The starting design was a 64-residue minibinder, built from five strands and a helix, that sat against a phage-associated protein from Ligilactobacillus salivarius.

Target sequence: MIYIFFYNKETFKYIGADTIADDTQVPANATLVEPVDENGVGLYDPAWNTETQTWTGISESEWLKKHGVVEEPSLEQKLQAKQTVLIAGLAKDVKTLQGAVKTLVMQNAMNAKGDK

Starting design: SRERIPGLLFADLESGRMYFFFRGRFFRIKVEEDSLYVFKNGRWEAYDISTMTPEELYDILRRR

Binder residues Met18, Phe20, Val31, Pro54 and Leu57 lay along a helical stretch of the target between Gln80 and Lys92. On a second surface, the binder's Phe10, Tyr19, Phe21 and Phe26 met the target's strands and loops, including Tyr3, Phe5 and Tyr14. Binder Gly24 made a backbone hydrogen bond with target Asp45, and binder Arg28 formed a salt bridge with target Glu34.

Every effect described here rests on a model's scoring of a predicted interface, so structures and outcomes alike were computed rather than measured. Each round made a substitution in the parent, meaning the best design up to that point.

## Round 1: R2E

Arg2, in the binder's first strand, only grazed target Ile15. Reversing its charge with glutamate left the ranking about level, and the parent was kept. Glu2 grazed the same residue, suggesting that charge mattered little at this marginal position.

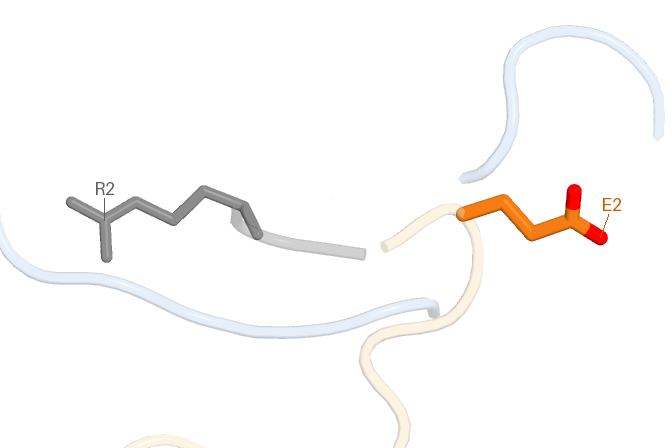
R2E, with the old binder laid onto the new pose, the old side chain gray and the new one orange; target residues, blue in other close-ups, are too distant to be drawn. Dashes in these pictures mark polar contacts in a single prediction; some don't hold up in repeat predictions, and the text doesn't count them.

## Round 2: F20H

Histidine replaced Phe20, a third-strand residue that rested on target Gln80 and Thr84. The variant underperformed in silico and was dropped. It could not be placed reliably on the target, but a plausible reading is that the more polar ring suited this patch of helix poorly.

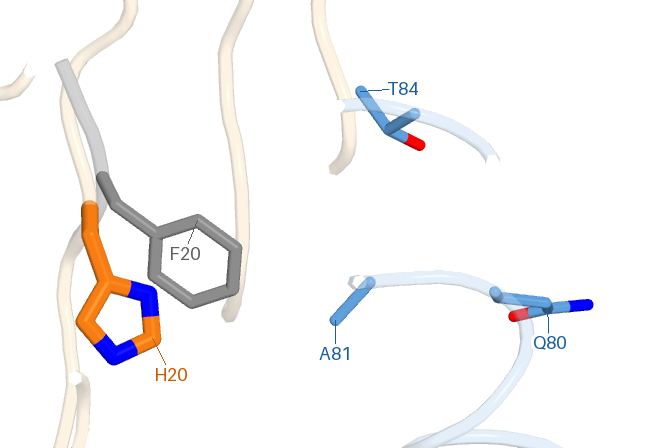
F20H beside target Gln80, Ala81 and Thr84.

## Round 3: R2K

Binder Arg2, with its faint contact to target Ile15, became lysine. Predicted binding was essentially unchanged, so arginine stayed. Lys2 found no steady partner, again consistent with a side chain that contributed little.

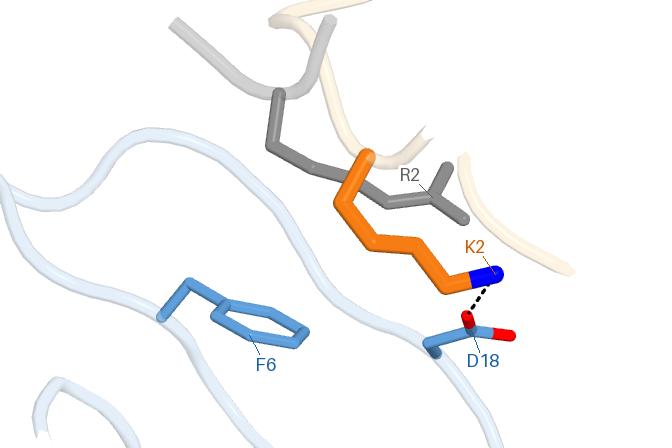
R2K with target Phe6 and Asp18.

## Round 4: L36F

Leu36, in the binder's fifth strand, brushed target Ala88 and was exchanged for phenylalanine. The variant ranked alongside the parent and did not replace it. The larger ring settled against Ala88, but this fuller contact apparently added little.

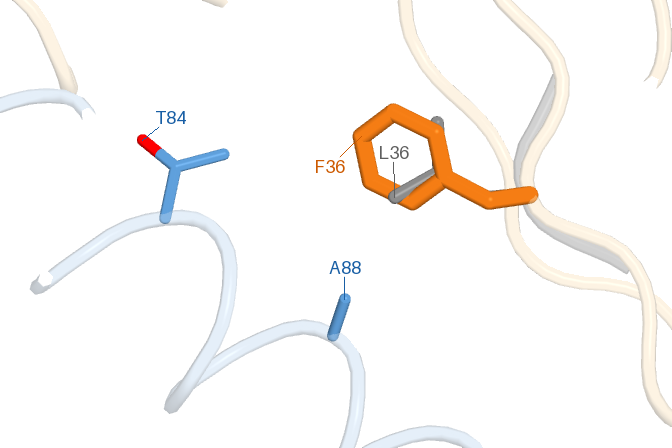
L36F near target Thr84 and Ala88.

## Round 5: L9Y

Tyrosine took the place of Leu9, which lay in the binder's second strand against target Ala17. The substitution was computed to be neutral and was not retained. Tyr9 leaned on target Gln80 and Ile87 instead, possibly trading one contact surface for another of similar worth.

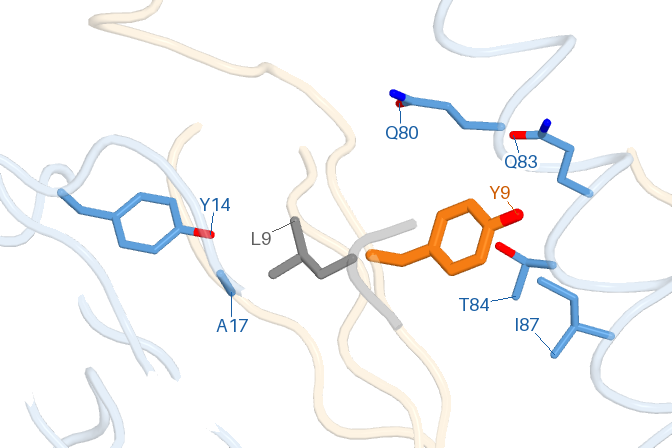
L9Y among target residues including Ala17, Gln80 and Ile87.

## Round 6: I49N

The binder loop residue Ile49, which touched target Lys92, was changed to asparagine. The ranking hardly moved, and the parent stood. In a shifted pose, Asn49 hydrogen-bonded to target Lys82 and the backbone of Val85. These polar contacts may have offset the lost packing.

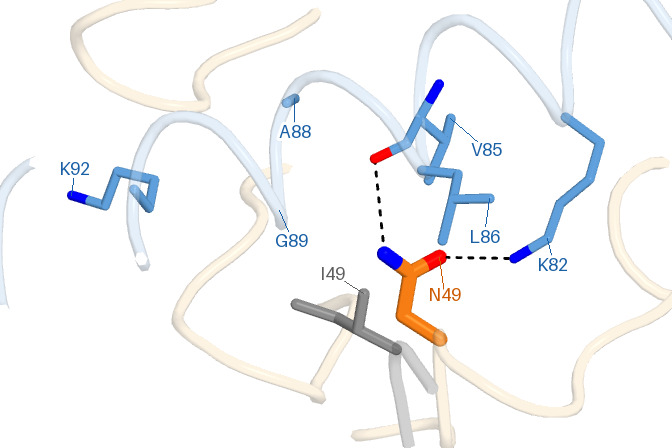
I49N with target residues including Lys82, Val85 and Lys92.

## Round 7: R23P

Arg23, in the loop between the binder's third and fourth strands, lay against target Trp63 and Val70. Proline here was predicted to diminish binding and was rejected. No dependable pose emerged. Proline restricts the backbone, so it may have distorted the turn that presented binder Gly24 to target Asp45, besides removing the arginine's contacts.

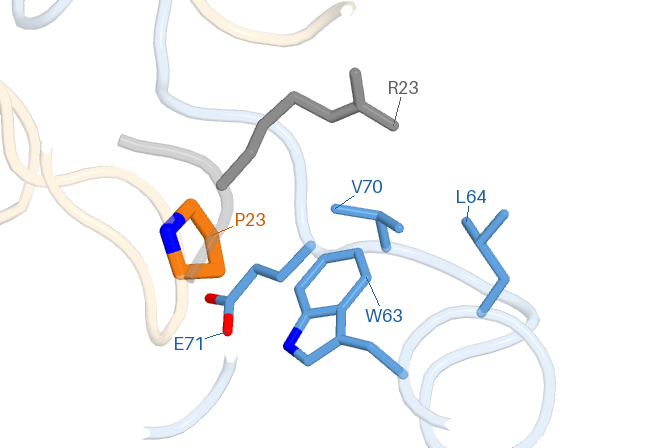
R23P beside target Trp63, Leu64, Val70 and Glu71.

## Round 8: E33R

Glu33, on a binder loop that just reached target Lys92, was switched to arginine. The variant performed much like the parent in silico and was set aside. Arg33 was equally peripheral, which probably explains the indifference to charge.

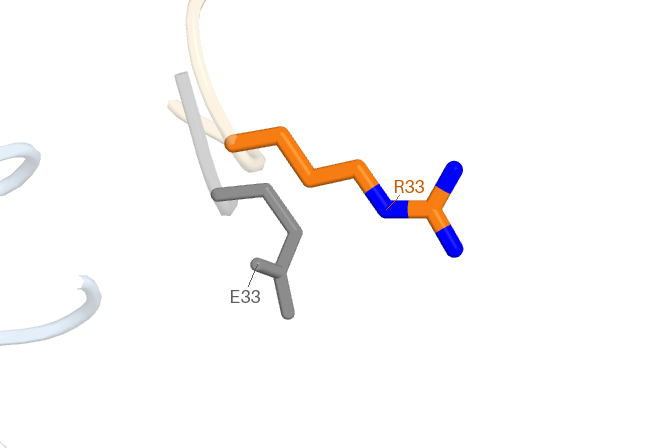
E33R, with no target residue near enough to be drawn.

## Round 9: R62Q

Glutamine replaced Arg62, which extended from the binder's helix onto target Val70. Predicted binding held steady, leaving the parent in place. Gln62 hydrogen-bonded to the backbone of that valine, apparently an even exchange for the packing.

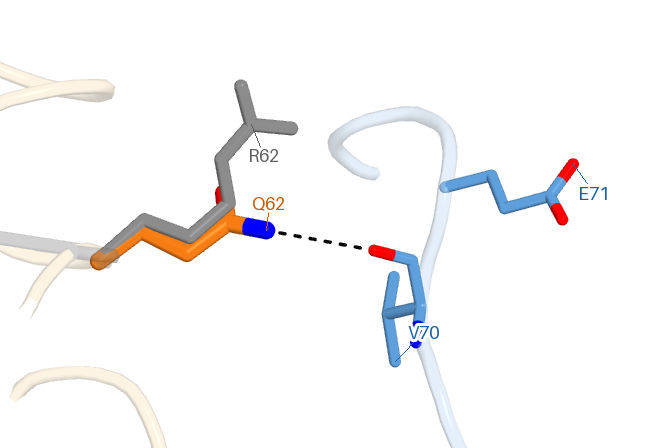
R62Q next to target Val70 and Glu71.

## Round 10: E3R

Glu3, in the binder's first strand, skimmed target Ile15 and was changed to arginine. The design ranked about the same and was not carried forward. Arg3 held no consistent contact, so neither charged side chain seemed to offer the target much.

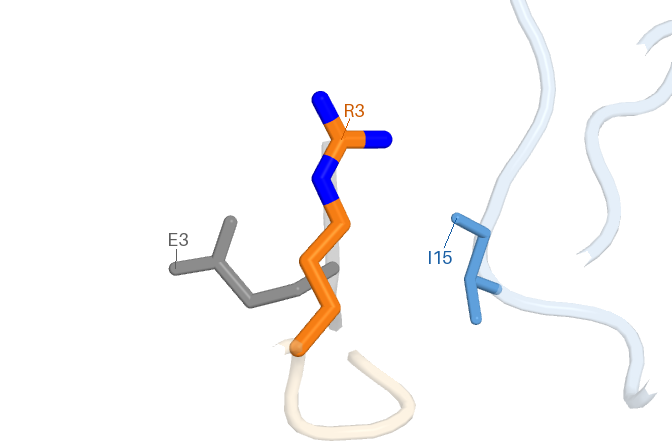
E3R near target Ile15.

## Round 11: I29M

Ile29, in the binder's fourth strand, made only glancing contact with target Thr84. With methionine there, the design ranked far higher and became the parent.

Met29 itself still scarcely reached Thr84. Elsewhere, binder Leu9 gained packing against target Ile87, and binder Asp12 and Ser15 hydrogen-bonded to target Tyr3, while the binder's Leu8, Met18 and Arg23 lost some packing. The flexible, unbranched side chain may have let the sheet settle differently, but its own contacts do not explain so large an effect.

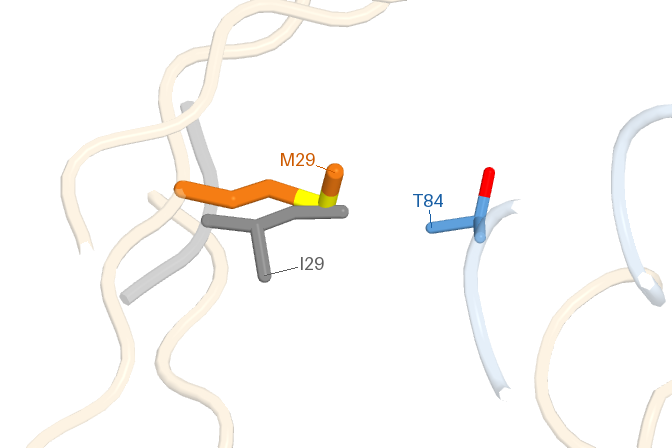
I29M beside target Thr84.

## Round 12: P54M

Pro54, near the start of the binder's helix, nestled against target Ala81, Lys82 and Val85. Substituting methionine was computed to be unfavorable, so proline remained. Met54 reached target Lys78 but gave up Val85. The compact proline probably fitted this spot better, and it is also a residue well suited to a helix's first turn.

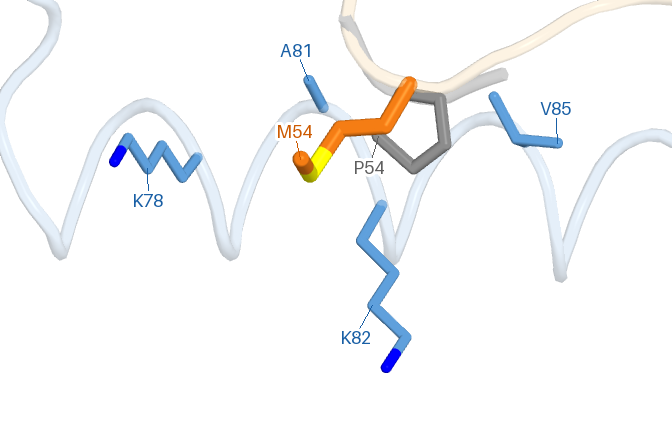
P54M with target Lys78, Ala81, Lys82 and Val85.

## Round 13: V31D

Aspartate replaced Val31, a fourth-strand residue seated on target Ala88, Ala91 and Lys92. Predicted binding was far weaker, and the variant was discarded. Its pose was too uncertain to assign contacts. The likely cost was pressing a charged group, stripped of water, against alanine methyl groups, which the nearby lysine apparently could not repay.

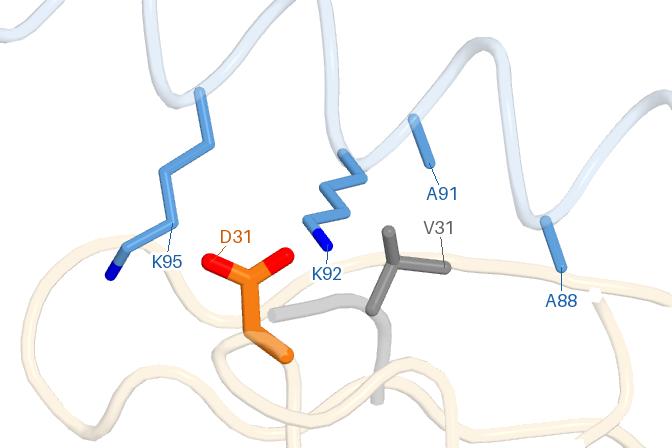
V31D with target Ala88, Ala91, Lys92 and Lys95.

## Round 14: E3V

Binder Glu3, which had no stable target contact in the current parent, became valine. This design outperformed the parent in silico by a wide margin, and E3V was carried forward with I29M.

Val3 packed against target Ile87, and neighboring binder Arg4 met target Asp18, although binder Met18 traded target Ile87 for Ala88 and binder Phe20 and Pro54 lost some contact. Since arginine at position 3 had made no difference in an earlier parent, the benefit probably came from adding a nonpolar surface more than from removing a negative charge.

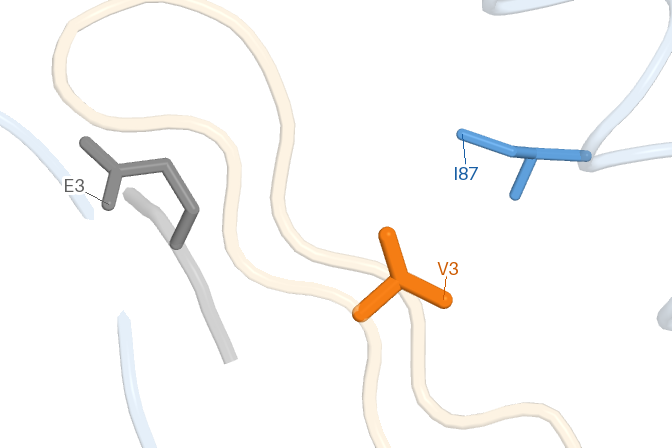
E3V beside target Ile87, with the old binder laid onto the new pose.

## Round 15: R25Y

Arg25, in the binder's fourth strand, lay on target Tyr44 and hydrogen-bonded to the backbone of Gly42. A tyrosine variant ranked lower and was not kept. Tyr25 preserved those interactions and added packing on target Gly42 and Leu43, so the contacts do not account for the decline.

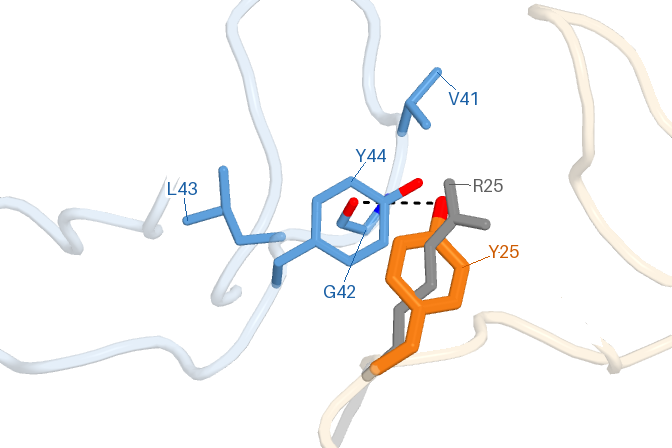
R25Y along target Val41, Gly42, Leu43 and Tyr44.

## Round 16: F39N

Phe39, in the binder's fifth strand, covered target Gly40 and Val41 and was replaced by asparagine. The computed effect was negligible, and the parent was retained. The new side chain only brushed Gly40, while binder Arg28 gained packing there. Either the ring was dispensable or the arginine made up for it.

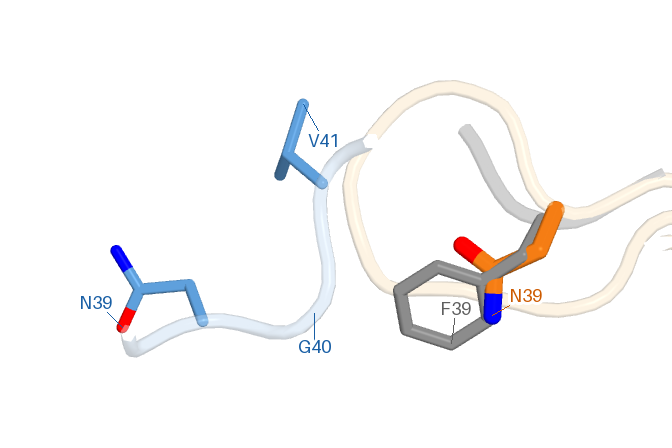
Binder substitution F39N with the target's Asn39, Gly40 and Val41.

## Round 17: F20L

Leucine replaced binder Phe20, which in this parent rested on target Thr84. The substitution was predicted to boost binding, and the variant became the parent.

Leu20 kept the Thr84 contact. Binder Ile5 and Leu8 now met target Gln83, and binder Leu36 met target Ala88, though a backbone hydrogen bond between binder Gly7 and target Ile15 was lost. Taken with F20H, this suggests that the site favored a nonpolar side chain, with the smaller leucine letting other residues approach the target helix.

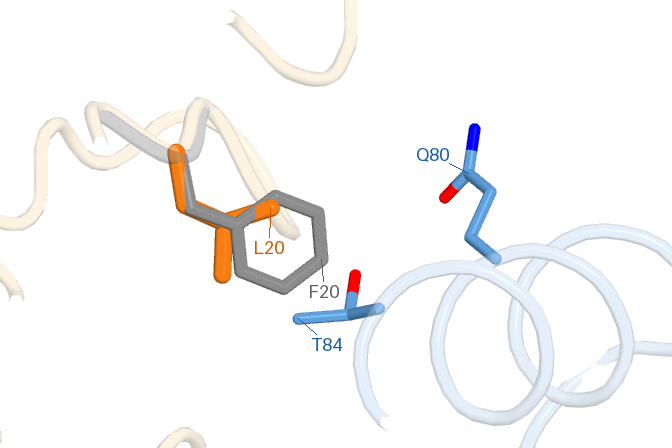
F20L beside target Gln80 and Thr84.

## Round 18: F26P

Phe26, in the binder's fourth strand, sat among target Phe5, Tyr14, Pro35, Val36 and Gly42, and its backbone hydrogen-bonded to that of Leu43. With proline there, predicted binding was weaker, so phenylalanine stayed. Pro26 picked up target Pro46 but lost Phe5, Val36 and the backbone bond. Its short reach and lack of an amide hydrogen could both have contributed.

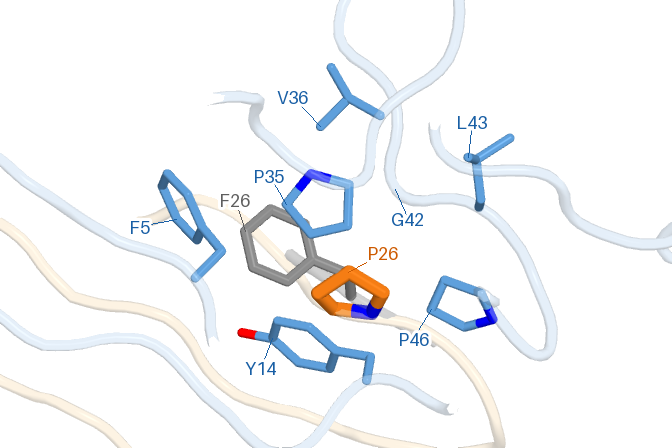
F26P among target residues including Phe5, Val36, Leu43 and Pro46.

## The best design and what the target wants

The best design was the parent from round 17, which carried E3V+F20L+I29M and ranked far higher than the start, with a confidently predicted interface.

Final sequence: SRVRIPGLLFADLESGRMYLFFRGRFFRMKVEEDSLYVFKNGRWEAYDISTMTPEELYDILRRR

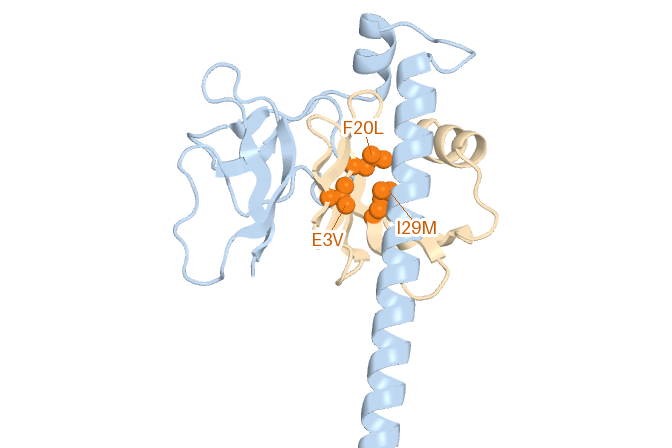
The final complex, with the target pale blue, the binder pale orange and the side chains changed by E3V+F20L+I29M as orange spheres.

Along the target helix, the predictions favored modestly sized nonpolar side chains: binder Val3 against Ile87, Leu20 against Thr84, Val31 against Ala88 and Ala91, and Pro54 against Ala81 and Lys82. They also strongly favored methionine over isoleucine at binder position 29, although it made little direct contact.

Across the target's other surface, they favored keeping the binder's aromatic Phe26, with its backbone hydrogen bond, along with Arg23 and Arg25. Binder Phe10, Tyr19, Phe21, Gly24 and Arg28 also carried this part of the modelled interface, but were never varied.

The changes to avoid, by these predictions, were above all aspartate at binder position 31, and also histidine at 20, proline at 23 or 26, tyrosine at 25 and methionine at 54. Charge reversals at binder positions 2, 3 and 33 made little difference, and added contacts alone did not ensure a higher rank.